The target is a DUF4375 domain-containing protein from Micromonosporaceae.

Target sequence: MYEPDKSRTLEEIEDDYWGEPPTDATRLISTAYALHKQPIGALGVEGLRLLISQQIGLEALVPVALDQIERDPLAEGDFYPGDLLDALMRRVPESHWQAHEDQRARVRTVAESLDPEETFDLLYARATEFLSR

Starting nanobody, numbered sequentially along the chain: DVQLQESGGGSVQAGGSLTLSCTASGLIYEIDQMGWYRQAPGKERELIATIVLEIYPYYKDSVQGRFIITRDNTGDNTKSTVTLQMNRLKPEDTAVYYCNTQERYTFRKTWGQGTRVTVSS

This is the structural model for those sequences.
Amino acid sequence: MYEPDKSRTLEEIEDDYWGEPPTDATRLISTAYALHKQPIGALGVEGLRLLISQQIGLEALVPVALDQIERDPLAEGDFYPGDLLDALMRRVPESHWQAHEDQRARVRTVAESLDPEETFDLLYARATEFLSR
Amino acid sequence: DVQLQESGGGSVQAGGSLTLSCTASGLIYEIDQMGWYRQAPGKERELIATIVLEIYPYYKDSVQGRFIITRDNTGDNTKSTVTLQMNRLKPEDTAVYYCNTQERYTFRKTWGQGTRVTVSS
Repeated sequence: MYEPDKSRTLEEIEDDYWGEPPTDATRLISTAYALHKQPIGALGVEGLRLLISQQIGLEALVPVALDQIERDPLAEGDFYPGDLLDALMRRVPESHWQAHEDQRARVRTVAESLDPEETFDLLYARATEFLSR
Repeated sequence: DVQLQESGGGSVQAGGSLTLSCTASGLIYEIDQMGWYRQAPGKERELIATIVLEIYPYYKDSVQGRFIITRDNTGDNTKSTVTLQMNRLKPEDTAVYYCNTQERYTFRKTWGQGTRVTVSS
């Protein structure tokens, strides 16, 4: 299991320095550039959700996101309760899970814990699909 | 209280298209999720498509790529309308389609009366 140094930024961890965003960057692109330069321990739920949804920094960020959803399966970024968990289940590729079976097991455990009466049907359906893989 | 008004549906030949619509009114500020379930004769009601806010649609595998869900709120936020465009319909899509809503904090659901869709071979 990989335990990243949370005081480091993604660009430091990955040795991949992006420089400044293009002058015509969308808000999404500009935000991703800014988050790429922040210590990963300082990323909030929305920062993690955004970067994971863009498949940026998965090796370093998935463990950090797992800590968050294990504390609160319904951890909420900018959109809805559980949108971080949903991003993990929806956007992390199968190749990542195959390389990190321990991390897959942690997501499965959180998905199994969802209460259908306290969860959006979308999130519960996504969890059910994830658990069927 | 949330009130749902459903429209659309009817009969179509296989390969055809239909559009379902559902408008939620009343206390809609708390509604995050809107979508459709369907129930074929002798089968359990199943979630087929849903959307949170206007952002993340979900589709059951059997309709992925054929059905498109969209959602719009009126400018004064007194109504929210969800639309299901159903394309390349198959006889196995024959069912009663129920609009539903789900509230953000309570997760409480409200159900429509149901809209019959019949797809003939």

All structures and changes in binding described here were predicted by computation, and none was measured.

The first step changed the nanobody's phenylalanine 107 to alanine, and predicted affinity fell. In CDR3, the phenyl ring had lain against target Glu118, Thr119 and Phe120. Alanine still touched Thr119 and Phe120 but no longer reached Glu118. Binder Gln102 gained packing on target Asp121 while losing its hydrogen bond to the Thr119 backbone, and binder Ile55 lost contact with target Phe79. A methyl group was probably too small to cover this loop. The starting design remained the template, the best design so far and the basis for the next mutation.

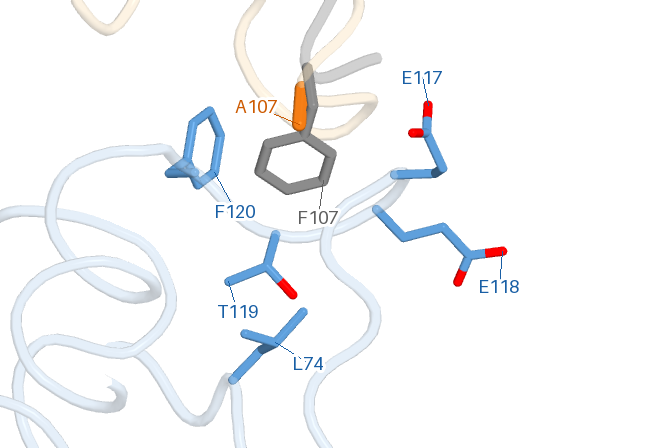
Phenylalanine 107 to alanine beside target Leu74 and Glu117 to Phe120, with the old side chain gray, the new one orange and target residues blue. These views use one predicted model apiece and draw its polar contacts as dashes; some don't hold up in repeat predictions, and the text doesn't count them.

Mutating arginine 104 to tryptophan, also in CDR3, sent predicted affinity sharply down. The arginine had formed a salt bridge with target Glu76, donated a hydrogen bond to the backbone of Phe79, and packed against Pro81 and Phe120. The variant could not be placed reliably on the target. Tryptophan offers plenty of surface but no positive charge, so it presumably could not take over those polar interactions. Arg104 stayed.

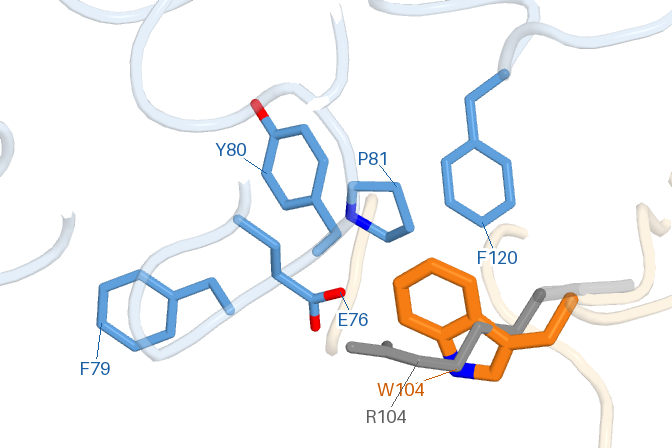
Arginine 104 to tryptophan, overlaid on the template's pose, with target Glu76, Phe79, Tyr80, Pro81 and Phe120.

With arginine 108 changed to lysine, the design scored level with the template. Neither side chain made lasting contact with the target at this CDR3 position, and the charge was preserved. Nearby, binder Tyr105 came to rest on target Pro81, without evident benefit. The mutation was not kept.

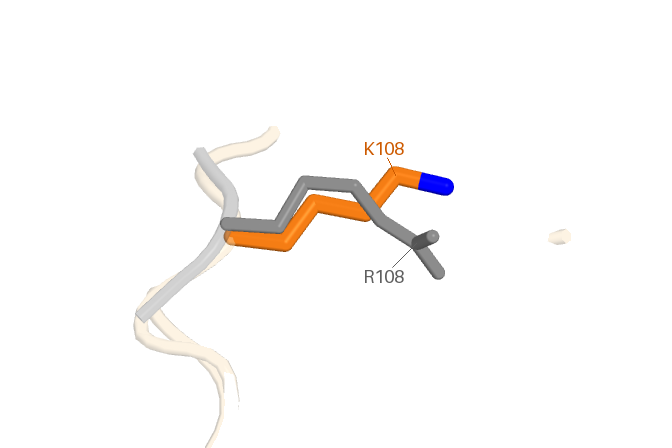
Arginine 108 to lysine, with no target residue near enough to show.

The next step took glutamine 102 to methionine and scored below the template. This CDR3 glutamine had hydrogen-bonded to the backbone of target Thr119 and Asp121 while leaning on Phe120. Methionine is similar in length but lacks the amide, and the modelled complex became uncertain. Exposed backbone in a target loop needs polar partners, which may explain why matching the size was not enough. The template was unchanged.

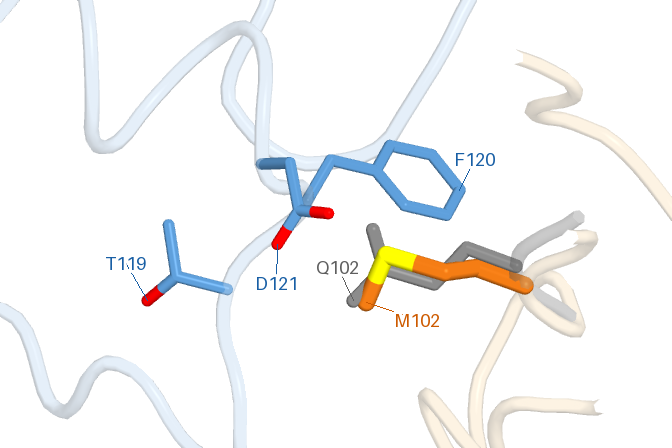
Glutamine 102 to methionine, with target Thr119, Phe120 and Asp121.

Changing threonine 50 to lysine in CDR2 produced a large fall in predicted affinity. The compact threonine had sat against target Leu122, whereas the lysine variant had no dependable binding mode. Although the acidic target Asp121 lay nearby, a long, charged side chain probably could not fit a spot that had held a short one against a leucine. Thr50 was retained.

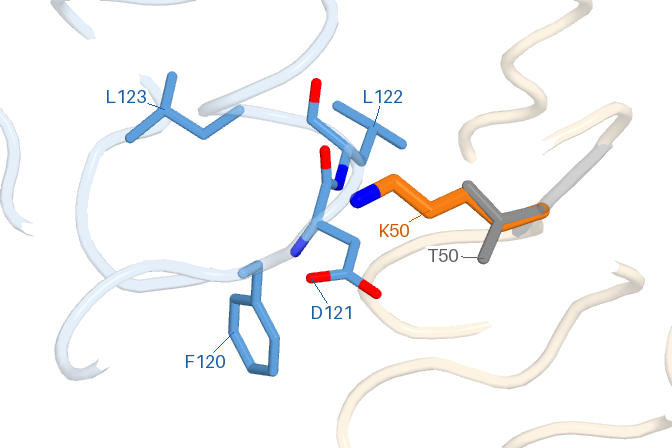
Threonine 50 to lysine, superimposed on the template's pose, with target Phe120, Asp121, Leu122 and Leu123.

Predicted affinity fell when tyrosine 58 was mutated to glutamine. The CDR2 tyrosine had covered Leu122, Ala125 and Arg126 on a target helix. With glutamine, the prediction did not settle on a trustworthy arrangement. A flexible, polar side chain was likely a poor substitute for a flat ring on this partly hydrophobic surface, and the mutation was dropped.

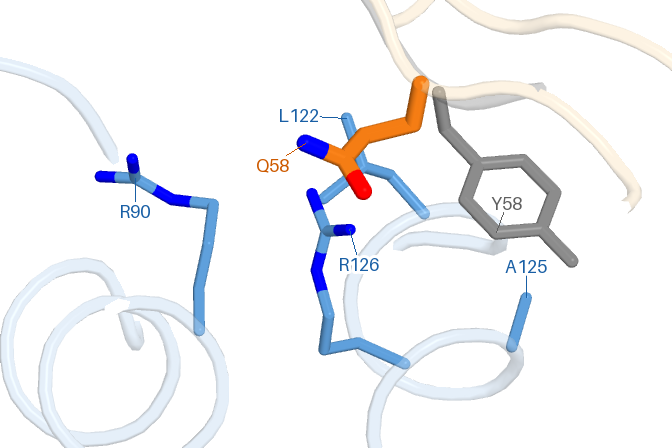
Tyrosine 58 to glutamine, overlaid on the template's pose, with target Arg90, Leu122, Ala125 and Arg126.

Arginine 104 to glutamate scored far below the template. Again there was no reliable complex in which to read new contacts. The mutation put a negative charge where the arginine had paired with target Glu76, and a carboxylate cannot donate a hydrogen bond to the Phe79 backbone. Attraction had plausibly turned into repulsion, and the arginine stayed in place.

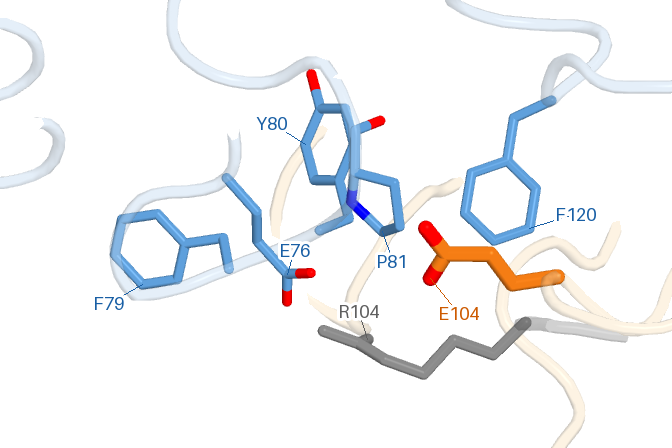
Arginine 104 to glutamate, laid over the template's pose, with target Glu76, Phe79, Tyr80, Pro81 and Phe120.

The step from proline 57 to threonine raised predicted affinity. The CDR2 proline had only grazed target Arg126, but with threonine the binder's backbone formed a hydrogen bond to that residue. Contacts also appeared in CDR3: binder Tyr105 hydrogen-bonded to target Glu76 and packed on Pro81, and binder Phe107 reached target Leu74. Because the new bond at position 57 came from the backbone, relief from proline's rigid ring may have mattered more than the threonine side chain itself. This variant became the template.

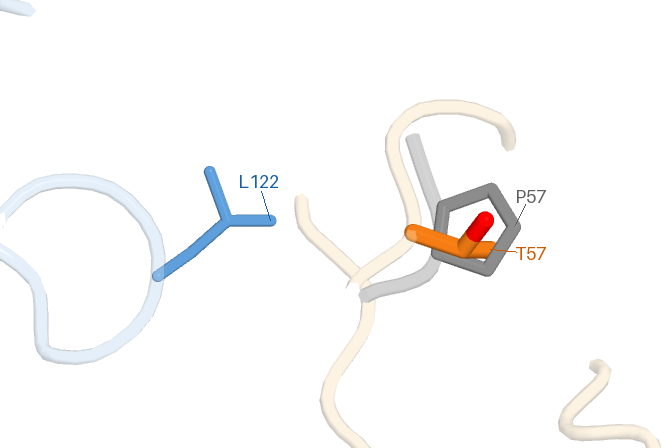
Proline 57 to threonine, with target Leu122.

On that template, tyrosine 58 was changed to tryptophan, and predicted affinity rose. The tyrosine had by then been packing on target Leu122 and Ala125. Tryptophan kept those contacts and extended along the helix to Glu129, both packing against it and forming a hydrogen bond. Binder Asp61 also ended up near Glu129, a potentially unfavorable meeting of negative charges. Together with the glutamine result, this suggested that the helix suits a broad aromatic surface, ideally one bearing a hydrogen-bond donor. Trp58 was carried forward alongside Thr57.

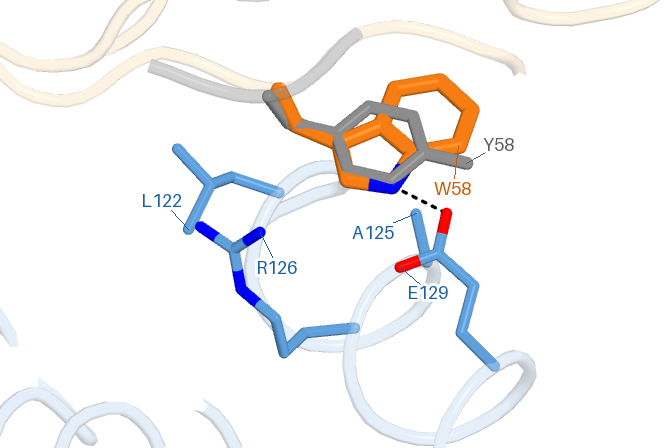
Tyrosine 58 to tryptophan, with target Leu122, Ala125, Arg126 and Glu129.

Mutating tyrosine 56 to threonine left predicted affinity about where it was. The CDR2 tyrosine had rested on target Phe79 and Tyr80, while threonine touched Tyr80 and Leu122. One hydrophobic contact seemed to have been traded for another of similar value, so the template kept its tyrosine.

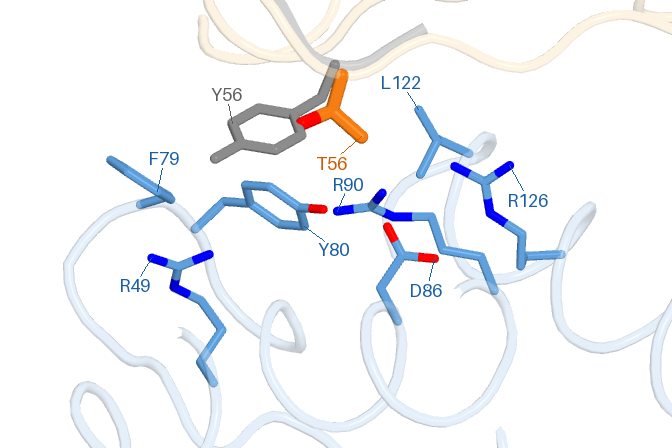
Tyrosine 56 to threonine, with target Arg49, Phe79, Tyr80, Asp86, Arg90, Leu122 and Arg126.

Aspartate 32 to glycine, in CDR1, scored on a par with the template. The aspartate had packed against target Phe120, which glycine scarcely reached, but binder Val52 gained contact with the same ring. That may have compensated, or the aspartate may have contributed little against a nonpolar partner. The mutation was not adopted.

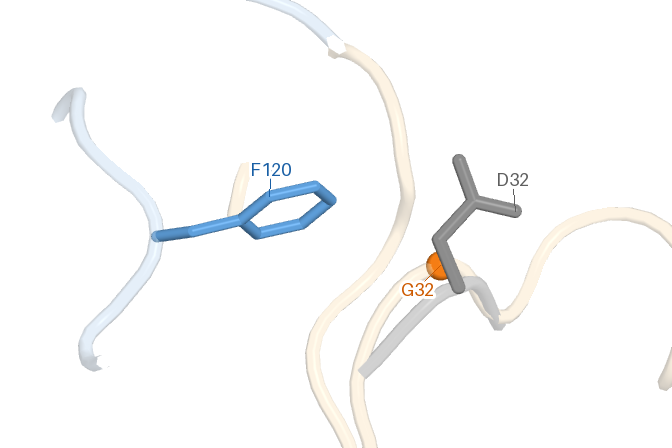
Aspartate 32 to glycine, with target Phe120.

When arginine 104 was replaced with tyrosine, predicted affinity fell steeply. In this template the arginine still paired with target Glu76, bonded to the Phe79 backbone and lay against Pro81. The tyrosine variant gave no credible placement. Its hydroxyl can donate a hydrogen bond, but like tryptophan and glutamate it lacks a positive charge. The combination of charge, reach and donor groups in arginine appeared to be what this site needed, and Arg104 remained.

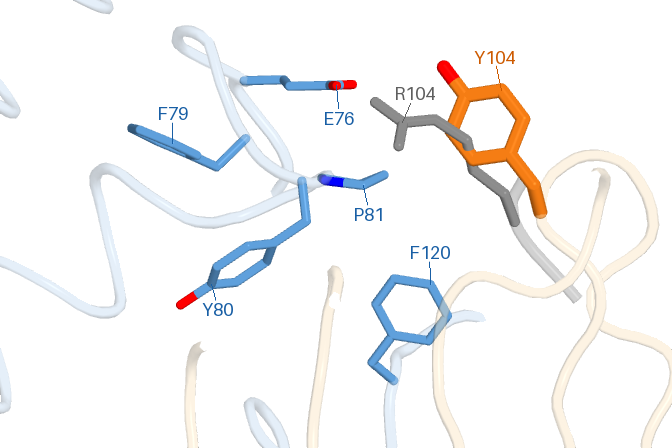
Arginine 104 to tyrosine, superimposed on the template's pose, with target Glu76, Phe79, Tyr80, Pro81 and Phe120.

Changing tyrosine 59 to leucine made no clear difference to predicted affinity. This CDR2 tyrosine had merely brushed target Glu129, and leucine made no consistent contact. Unlike its neighbor Trp58, the residue apparently had little to lose at the interface. The template stayed as it was.

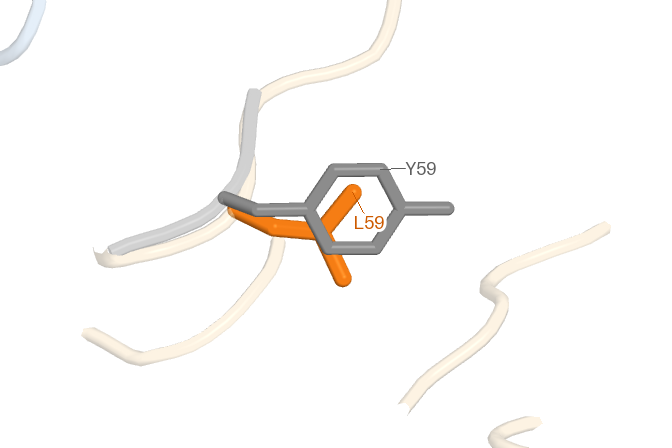
Tyrosine 59 to leucine, with no target residue within drawing range.

The mutation of glutamine 33 to alanine scored above the template. The CDR1 glutamine had packed on target Phe120 and Asp121 and hydrogen-bonded to the backbone of Asp121 and Leu122. Alanine kept only the Phe120 contact, while binder Thr50 gained packing on target Asp121 and binder Val52 on target Phe120. The smaller residue may have let the surfaces fit more closely, although the contacts alone do not fully explain the gain. A modelled hydrogen bond need not be a net benefit, since polar groups give up their bonds to water to form it. Ala33 joined the template.

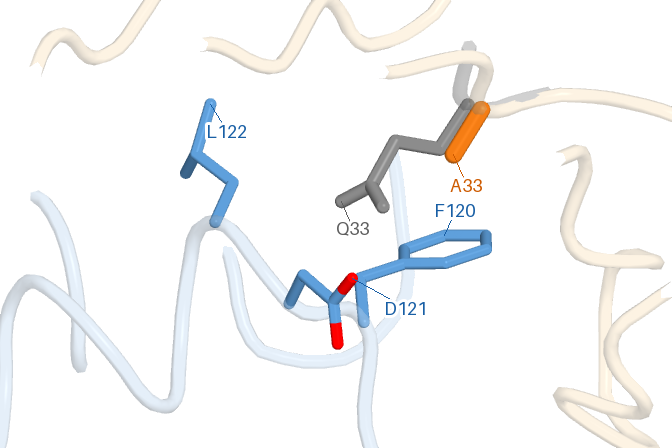
Glutamine 33 to alanine, with target Phe120, Asp121 and Leu122.

Tyrosine 56 to threonine was then tried in the Ala33 background, and predicted affinity held steady. Threonine again exchanged the tyrosine's contact with target Phe79 for one with Leu122, this time hydrogen-bonding to Tyr80 as well as packing on it. Binder Ile55 picked up target Phe79, but binder Thr50 and Val52 lost their recently gained contacts with Asp121 and Phe120. Gains and losses appeared to cancel, and Tyr56 was kept.

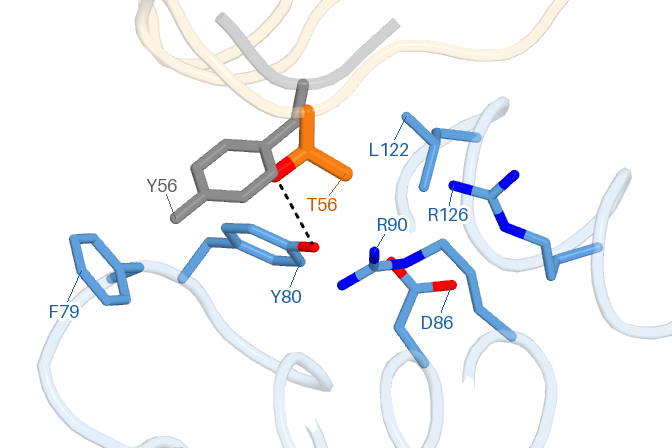
Tyrosine 56 to threonine, with target Phe79, Tyr80, Asp86, Arg90, Leu122 and Arg126.

A change from glutamate 54 to glycine scored neither above nor below the template. This CDR2 position had no persistent contact with the target before or after. The loop evidently tolerated losing the charge and gaining flexibility, but the mutation was not carried forward.

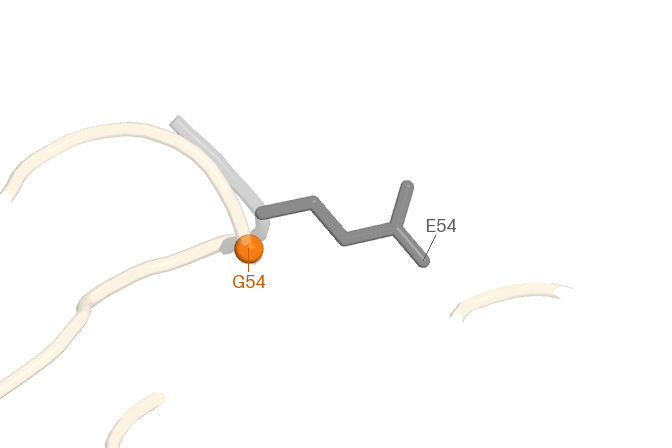
Glutamate 54 to glycine, with no target residue close enough to appear.

Leucine 53 to proline lowered predicted affinity by a wide margin. The CDR2 leucine had packed against target Phe79. Proline made no stable contact, and binder Thr50 lost its packing on target Asp121. Besides removing a hydrophobic contact, proline restricts the backbone and eliminates its amide hydrogen, so it may have distorted the loop. Leu53 was retained.

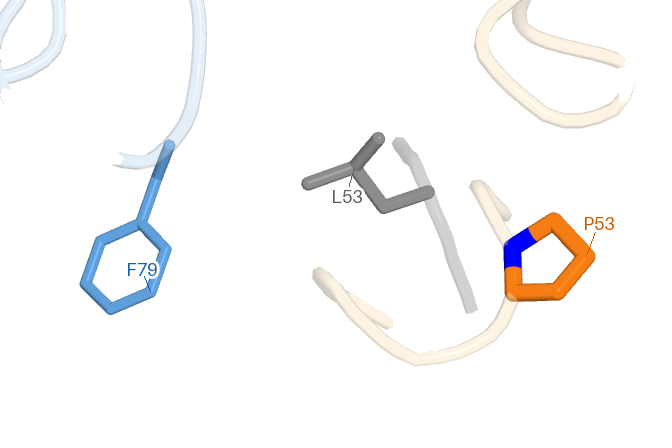
Leucine 53 to proline, with target Phe79.

The best design overall carried three mutations: proline 57 to threonine, tyrosine 58 to tryptophan and glutamine 33 to alanine. It scored far above the starting nanobody, and its interface was predicted with confidence.

Final sequence: DVQLQESGGGSVQAGGSLTLSCTASGLIYEIDAMGWYRQAPGKERELIATIVLEIYTWYKDSVQGRFIITRDNTGDNTKSTVTLQMNRLKPEDTAVYYCNTQERYTFRKTWGQGTRVTVSS

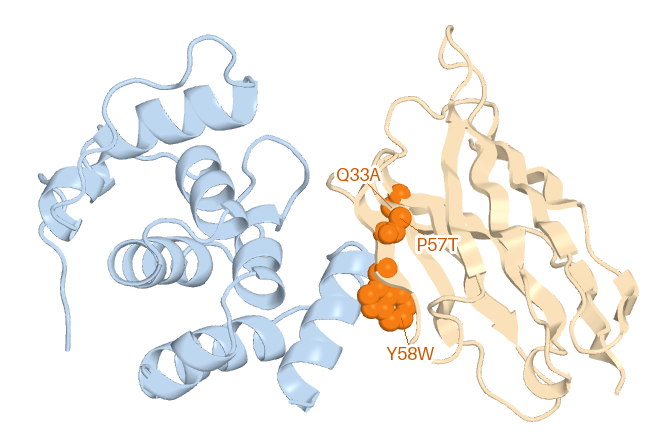
The whole final complex, with the target pale blue, the binder pale orange and side chains that differ from the start as orange spheres.

Against this target, the predictions favored a binder that engaged the loop from Glu76 to Pro81 together with the loop and helix from Glu118 to Glu129. The first called for arginine at binder position 104, facing target Glu76 and the Phe79 backbone, with binder Tyr105 alongside and Leu53 against target Phe79. The second favored an amide at binder position 102 for the target's backbone, a large ring at 107 over target Glu118 to Phe120, and compact residues at binder positions 33 and 50. Binder Tyr37 and Lys109 supplied a hydrogen bond and a salt bridge to target Asp121, though neither was tested by mutation. Along the helix, the predictions preferred tryptophan at binder position 58, reaching target Glu129, and threonine over proline at 57, where the backbone bonded to target Arg126.

The binder changes to avoid, by these predictions, were aromatic or acidic replacements for Arg104, lysine at 50 and proline at 53, and, less severely, losing the amide at 102 or the rings at 58 and 107. Binder positions 32, 54, 56, 59 and 108 tolerated the mutations tried but gained nothing from them.